# Designing a nanobody against a Peptoniphilus anti-sigma factor

The target is an anti-sigma factor from Peptoniphilus, possibly a single domain of it: MDTLKYQIPNDAKYFSTVRLMLSGILNILNRDIEEIEDLKMAVTETLNICHKLGEDDHIDLVFEIEEAKNIKIYVSEINEEKLDASEDLSLAKTIIDCLVDESHFDGNKFILSKKL

The starting nanobody, numbered sequentially rather than by an antibody scheme, is: EVQLLESGGGEVQPGGSLRLSCAASGFDLEDFILSWYRQAPGKQREWVSTIIFRGRTKYAESVKGRFTISRDNAKNTLYLQMSSLRAEDTAVYYCAAYDYVFGDGGGYIDYGNAYWGQGTLVTVKP

Predicted structure:
């Protein structure tokens, strides 16, 4: 199991660095272009949720990689109640669910999972 | 300019079927995220189904297995095929289209400026 930790300011201009990091990870794991683009979009929508809710000045990401099994991406902090209260942002969560195998909250950490 | 026009609503007996259409003009459906919503009298608007690129779909639990969202890019039209209709499906049904906006942080969906149709009424008789 490999773990990568990354923190960015809560500012949209840094979201592309997360997309580049994720592309690098998924290329190492030899994933096809559609899998890469789906997960990049799911993470981008998650970052947009963080930005719109504006809970913290920074966004924390943890990538847990179990080769030939799964990748999990932990994004914090996202307030589930505030997310669910917003019609627009609850749709974002629905779209993320279309793009990954599973997603859920553990406290204020939002967890995205994709099989490898 | 973007316009959405729903049609196909009407009265139906329990267990019946209807096909709703949402004709789009001013944009190509293929480039948008498309949803159906519904609003029953006296209730909040409820998400029903979404279709995104490459034909991926998601459904509200209350309609899963009974409703099918689809699109026809050649006719620039979104569909909702409804079957096994129940009284609780009575509502005004709305289509919505969400643009994908590119910015400095990558792309995102502009949920706050979705384009909406005027709605079509579906009534399932007791």
């Amino acid at each position: 199991m490999d773990t990568l930790k990354y923190q960015i300011p809560n500012d949209a201009k840094y979201f592309s660095t997360v997309r580049l990091m994720l592309s690098g990870i998924l290329n190492i794991l030899n994933r096809d272009i559609e899998e890469i683009e789906d997960l990049k979009m799911a993470v981008t929508e998650t970052l947009n949720i963080c930005h719109k809710l504006g809970e913290d000045d920074h966004i924390d990401l943890v990538f847990e990689i179990e080769e030939a099994k799964n990748i999990k991406i932990y994004v914090s902090e996202i307030n589930e109640e505030k997310l669910d209260a917003s019609e627009d942002l609850s749709l974002a969560k629905t779209i993320i669910d279309c793009l990954v195998d599973e997603s859920h909250f553990d406290g204020n950490k939002f967890i995205l999972s994709k099989k490898l | 300019e973007v316009q959405l026009l729903e049609s196909g609503g009407g009265e139906v007996q329990p267990g019946g079927s209807l096909r709703l259409s949402c004709a789009a003009s001013g944009f190509d459906l293929e480039d948008f995220i498309l949803s159906w919503y519904r609003q029953a009298p006296g209730k909040q608007r409820e998400w029903v189904s979404t279709i995104i690129f490459r034909g991926r779909t998601k459904y509200a639990e209350s309609v899963k297995g009974r409703f099918t969202i689809s699109r026809d890019n050649a006719k620039n039209t979104l569909y909702l095929q409804m079957s096994s209709l129940r009284a609780e499906d009575t509502a005004v049904y709305y289509c919505a289209a969400y643009d994908y906006v590119f910015g400095d942080g990558g792309g995102y969906i502009d949920y706050g400026n979705a384009y909406w149709g005027q709605g079509t009424l579906v009534t399932v008789k007791p």

All structures and effects on binding here are computed, reflecting how a predicted interface is assessed rather than any measurement.

1. The first design changes the binder's Arg54 to Glu in CDR2 and Gly106 to Glu in CDR3, and the calculation disfavors it. Arg54 lies against the target's Glu34 and forms a salt bridge with Asp38, whereas Glu54 finds no lasting partner, probably because these acids repel it. Glu106 reaches target Arg19, but the binding pose shifts. The starting nanobody remains the parent sequence.

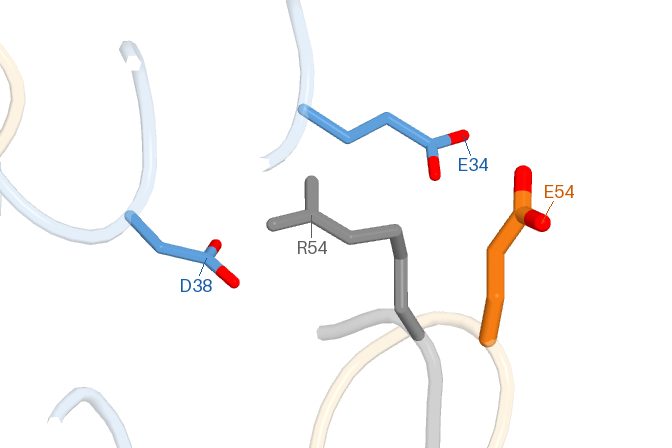
Arg54 to Glu, with the old side chain gray, the new one orange, and target Glu34 and Asp38 blue. Only one of the repeated predictions is pictured each time, with dashes for its possible hydrogen bonds; some don't hold up in repeat predictions, and the text doesn't count them.

2. Arg56 to Leu in CDR2 and Ile109 to Val in CDR3 are favored together and enter the parent sequence. Leu56 rests on target Cys98, giving up a hydrogen bond to its backbone and a salt bridge to Asp38, but removing a positive charge near target Lys114. Val109 still touches target Ile95 and hydrogen-bonds to Glu45 through its backbone. Either mutation could be responsible.

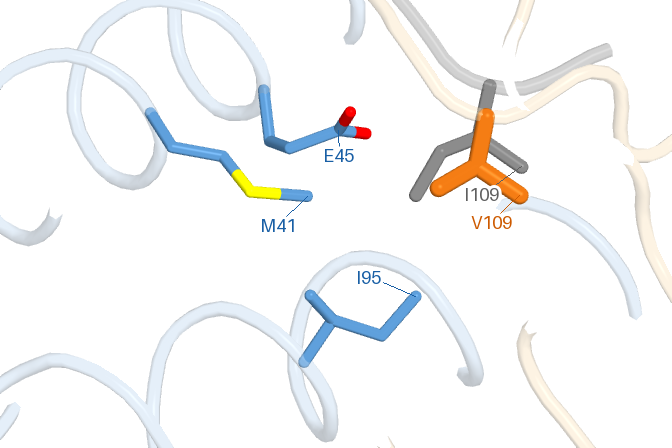
Ile109 to Val, with target Met41, Glu45 and Ile95.

3. Leu56 to Lys with Tyr111 to Phe makes little difference to the calculation, so the parent sequence stands. Lys56 regains the salt bridge to target Asp38. In CDR3, Phe111 stays against target Asp88, Leu91 and Ala92 but loses Ile95 and, lacking a hydroxyl, the hydrogen bond to Glu45. The effects may cancel, or both may be small.

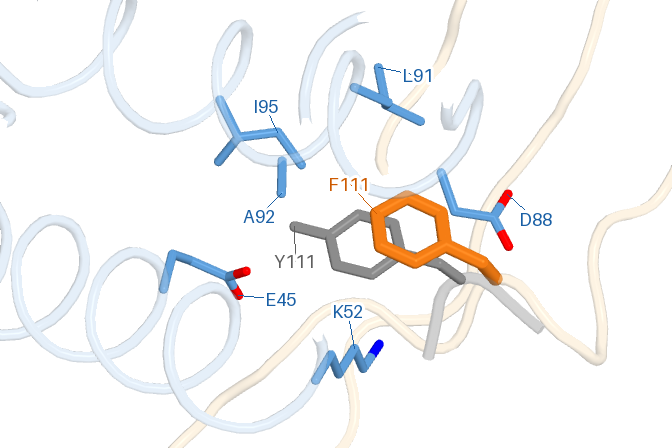
Tyr111 to Phe, among target Glu45, Asp88, Leu91, Ala92 and Ile95.

4. Arg54 to Gly, combined with Tyr98 to His in CDR3, is strongly disfavored. Glycine cannot replace the arginine's salt bridges, which now reach both target Glu34 and Asp38. His98 still meets target Leu91, while the binder's Val109 leaves target Ile95. Lost charge pairing is a likely cause, though it is not isolated.

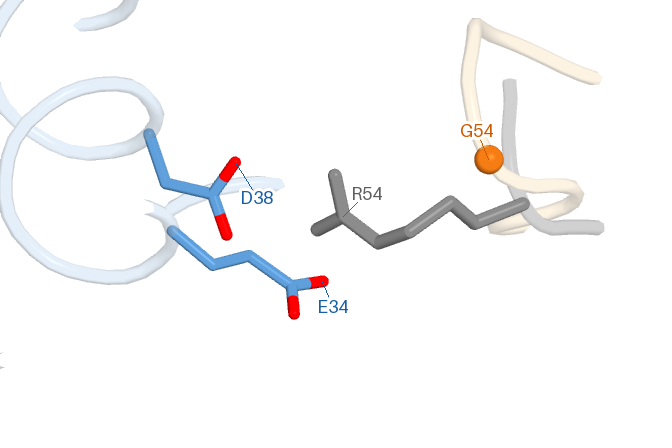
Arg54 to Gly, beside target Glu34 and Asp38.

5. Gly107 to Thr, alone in CDR3, is favored and carried forward. Both residues only graze target Thr44, so the contacts do not explain the gain. Threonine may help by restricting a flexible, glycine-rich loop.

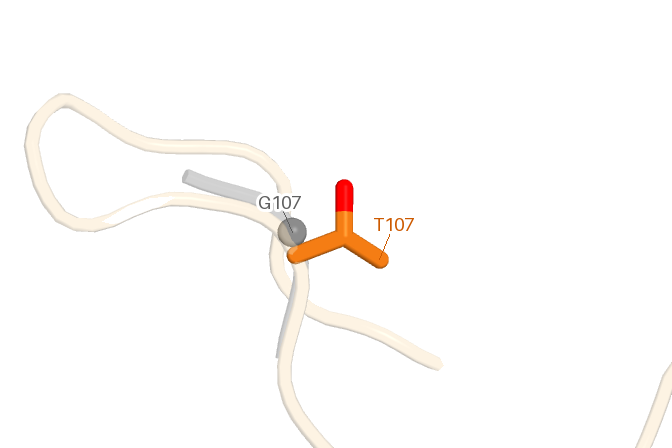
Gly107 to Thr, with no target residue near enough to draw.

6. Phe53 to Tyr in CDR2 is disfavored by the calculation. The ring still sits on target Met41 and Leu99, and the added hydroxyl hydrogen-bonds to Asp38. That bond may not repay the cost of drawing polar groups out of water.

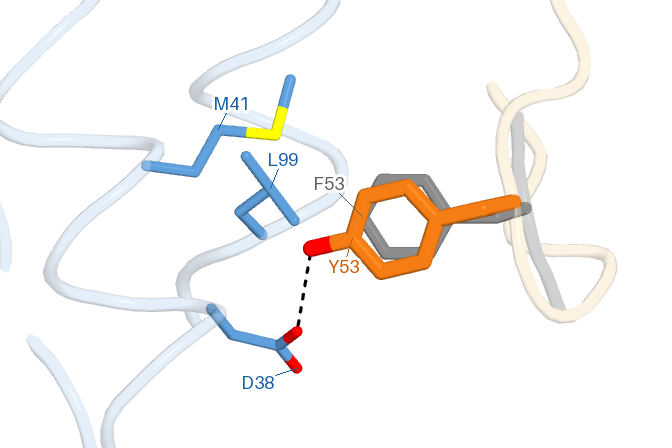
Phe53 to Tyr, with target Asp38, Met41 and Leu99.

7. Lys58 to Arg in CDR2 and Tyr108 to Thr in CDR3 give a favored design, which becomes the parent sequence. Arg58 keeps the contacts with target Thr94, Asp97 and Cys98 and adds a hydrogen bond to the Asp97 backbone. Where Tyr108 leans on target Asn48, the smaller Thr108 hydrogen-bonds to it and to Glu45. Better polar pairing at either position could explain the gain.

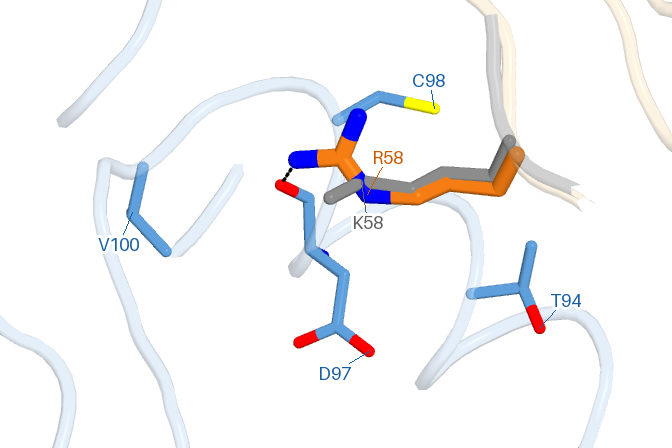
Lys58 to Arg, with target Thr94, Asp97, Cys98 and Val100.

8. Thr50 to Leu and Arg54 to Lys, both in CDR2, are disfavored. Leu50 extends its reach from target Leu91 to Thr94 and Ile95, and Lys54 preserves the salt bridges. However, the binder's Ile52 and Phe53 both lose target Leu99, suggesting that extra bulk at position 50 or the shorter lysine displaces the loop.

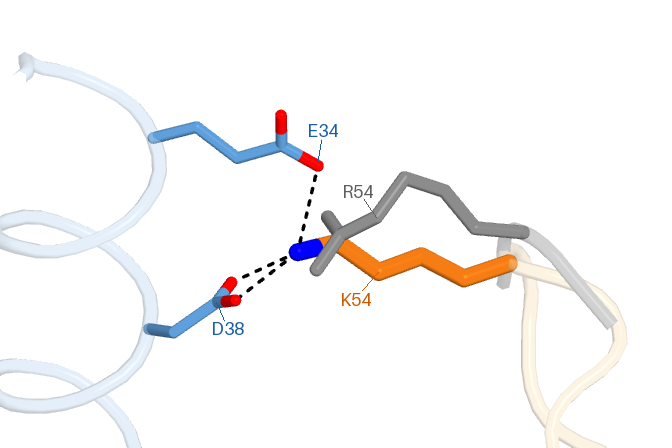
Arg54 to Lys, beside target Glu34 and Asp38.

9. With Phe32 to His in CDR1 and Leu56 to Arg, the design is strongly disfavored. Arg56 pairs with target Asp38 but again approaches Lys114, and the binder's Arg54 loses its salt bridge to target Glu34. Neither residue at position 32 holds a stable target contact, so any effect there is presumably indirect.

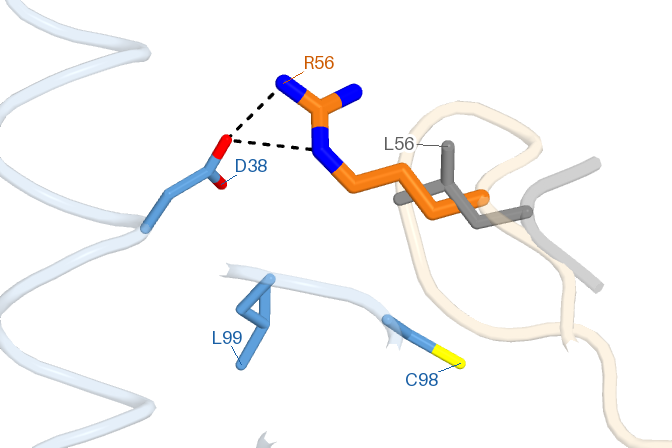
Leu56 to Arg, with target Asp38, Cys98 and Leu99.

10. This design combines Phe53 to Tyr, Tyr98 to Asn and Gly105 to Gln, and the calculation disfavors it. Tyr53, already disfavored alone, again bonds to target Asp38, while the short Asn98 nearly loses target Leu91. In CDR3, Gln105 simply keeps glycine's backbone hydrogen bond to target Arg19.

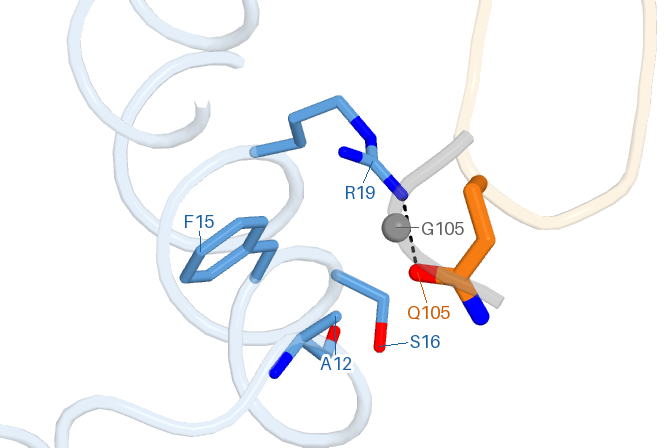
Gly105 to Gln near target Ser16 and Arg19, with the old binder laid onto the new pose.

11. Phe53 to Ile is strongly disfavored on its own. Phenylalanine spans target Met41 and Leu99, but isoleucine makes no lasting contact. Hydrophobicity alone seems insufficient without the reach and flat face of the ring.

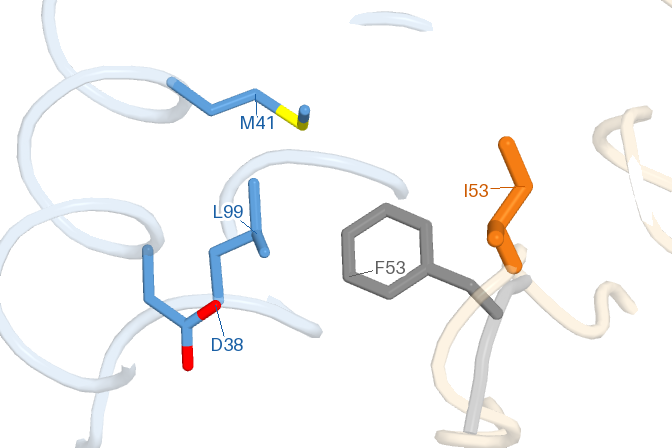
Phe53 to Ile, with target Asp38, Met41 and Leu99.

12. Pairing Phe53 to Leu with Gly106 to His is strongly disfavored. Like isoleucine, Leu53 loses target Met41 and Leu99, making it the likelier cause. His106 lies against target Arg19 and hydrogen-bonds to it, while the binder's Gly105 loses its own bond to that residue.

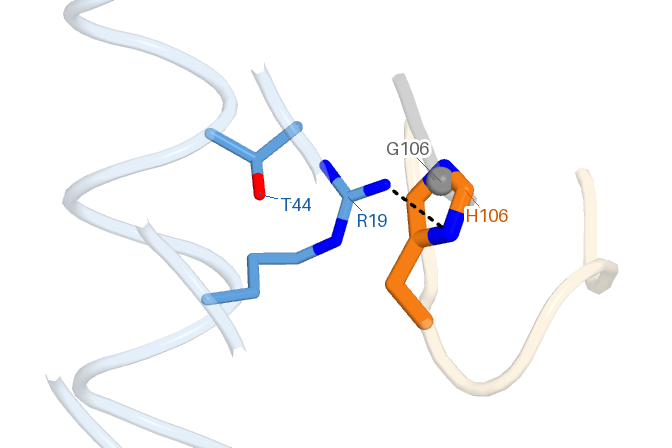
Gly106 to His near target Arg19 and Thr44, with the old binder laid onto the new pose.

13. Tyr98 to Ile and Thr108 to His give a design that the calculation strongly disfavors. Ile98 retains target Leu91, but His108 trades threonine's hydrogen bonds to target Glu45 and Asn48 for a backbone bond to Asn48. Contacts also rearrange in CDR2 and the framework, and neither mutation can be singled out.

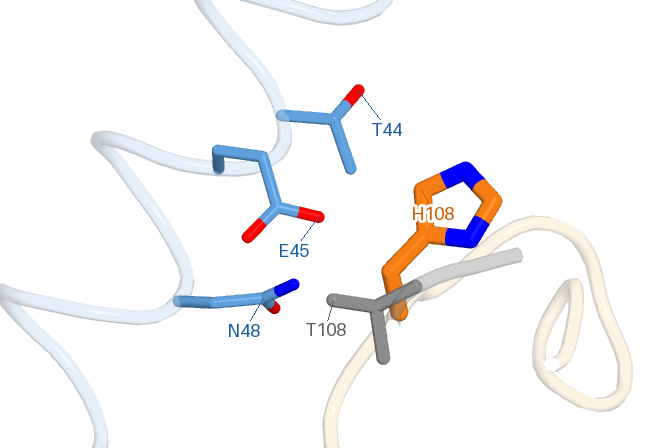
Thr108 to His, with target Thr44, Glu45 and Asn48.

14. Ile33 to Val in CDR1, with Gly106 to Ala and Gly112 to Asp in CDR3, is favored, and all three join the parent sequence. Val33 keeps target Ile95, and Ala106 settles against target Arg19, which glycine only brushes. The binder's Asp104 gains a salt bridge and a backbone hydrogen bond to Arg19, while Gly105 switches its bond to target Lys40. These gains may outweigh placing Asp112 near the like-charged target Asp88.

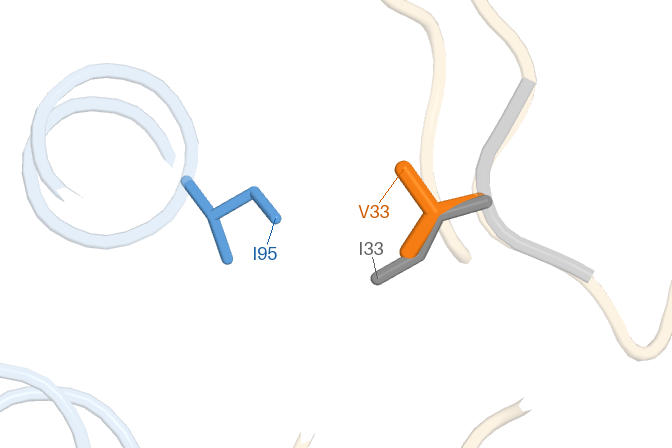
Ile33 to Val, beside target Ile95.

15. Tyr111 to His is disfavored. Histidine keeps the hydrogen bond to target Glu45 and the contacts with Leu91 and Ala92, but loses Asp88 and Ile95. The smaller, more polar ring probably covers this largely nonpolar patch less well, and a new salt bridge from binder Asp112 to target Lys52 does not compensate.

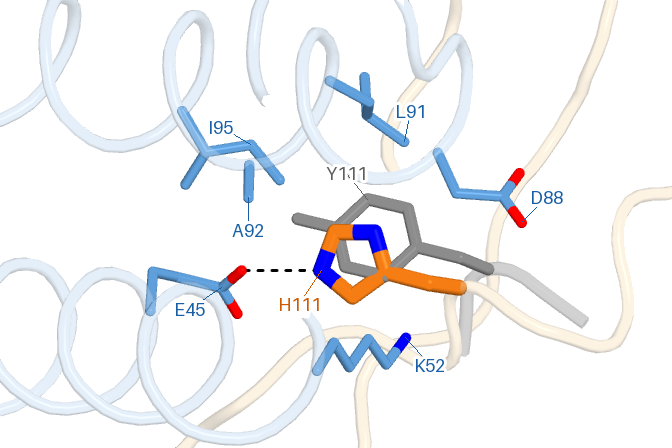
Tyr111 to His, among target Glu45, Lys52, Asp88, Leu91, Ala92 and Ile95.

16. Tyr111 to Arg is disfavored by the calculation. Arginine forms a salt bridge with target Glu45 and bonds to the Asp88 backbone, but both it and binder Val33 lose target Ile95. Since phenylalanine also loses Ile95 yet appears tolerated in design 3, a hydrophobic aromatic ring may matter more than any one contact.

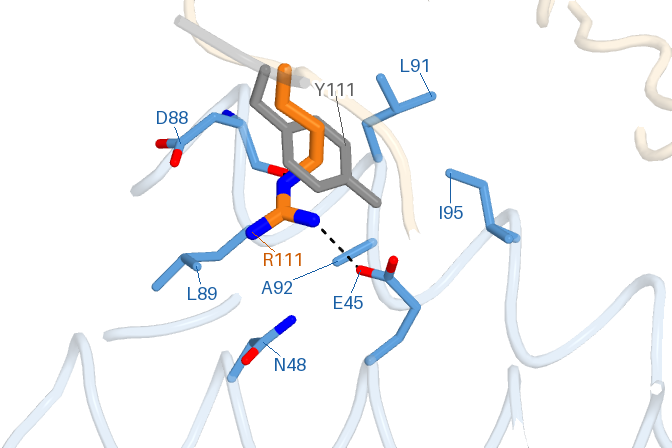
Tyr111 to Arg, among target Glu45, Asp88, Leu91, Ala92 and Ile95.

17. Thr50 to Gln with Thr107 to Ile is disfavored. Gln50 leaves target Leu91 to hydrogen-bond with Thr94 and touch Ile95 and Cys98. It may crowd its neighbors, since binder Leu56 loses target Cys98 and binder Arg58 loses target Thr94. Ile107 touches target Met41, as Thr107 now does in the parent sequence.

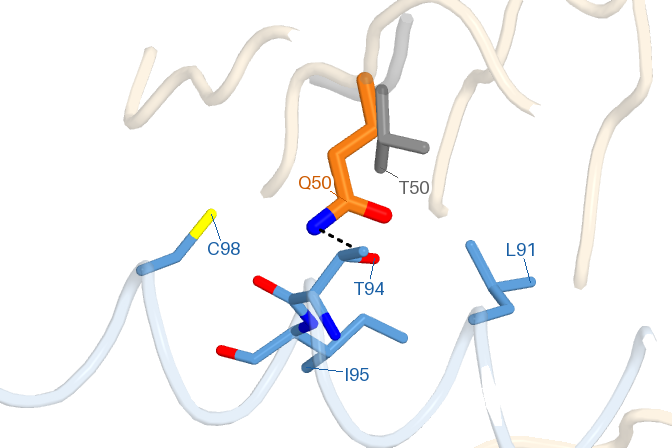
Thr50 to Gln, with target Leu91, Thr94, Ile95 and Cys98.

Design 14 is the best overall, strongly favored over the start and with a confidently predicted interface. It carries Ile33 to Val, Arg56 to Leu, Lys58 to Arg, Gly106 to Ala, Gly107 to Thr, Tyr108 to Thr, Ile109 to Val and Gly112 to Asp.

Its sequence is: EVQLLESGGGEVQPGGSLRLSCAASGFDLEDFVLSWYRQAPGKQREWVSTIIFRGLTRYAESVKGRFTISRDNAKNTLYLQMSSLRAEDTAVYYCAAYDYVFGDGATTVDYDNAYWGQGTLVTVKP

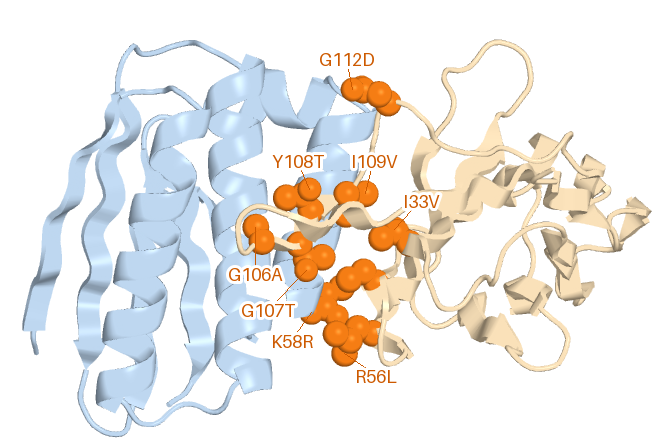
The final complex, with the target pale blue, the binder pale orange, and side chains that differ from the start as orange spheres.

Against this target, the predictions favor aromatic rings on the nonpolar helix surfaces: binder Phe53 on target Met41 and Leu99, and binder Tyr111 on target Leu91, Ala92 and Ile95, with its hydroxyl toward Glu45. Single mutations support both rings, as well as threonine over glycine at position 107.

Combined mutations point, less certainly, to Arg54 facing the target's acidic Glu34 and Asp38, Leu56 on target Cys98, Arg58 at the target's Asp97 backbone, and Tyr98 on target Leu91. They also suggest compact CDR3 residues such as Ala106, Thr108 and Val109.

The predictions disfavor aliphatic residues or an added hydroxyl at binder position 53, and histidine or arginine at 111. Designs that remove the positive charge at 54 or enlarge Thr50 also fare worse. A new hydrogen bond or salt bridge often fails to improve predicted binding when existing packing is lost with it.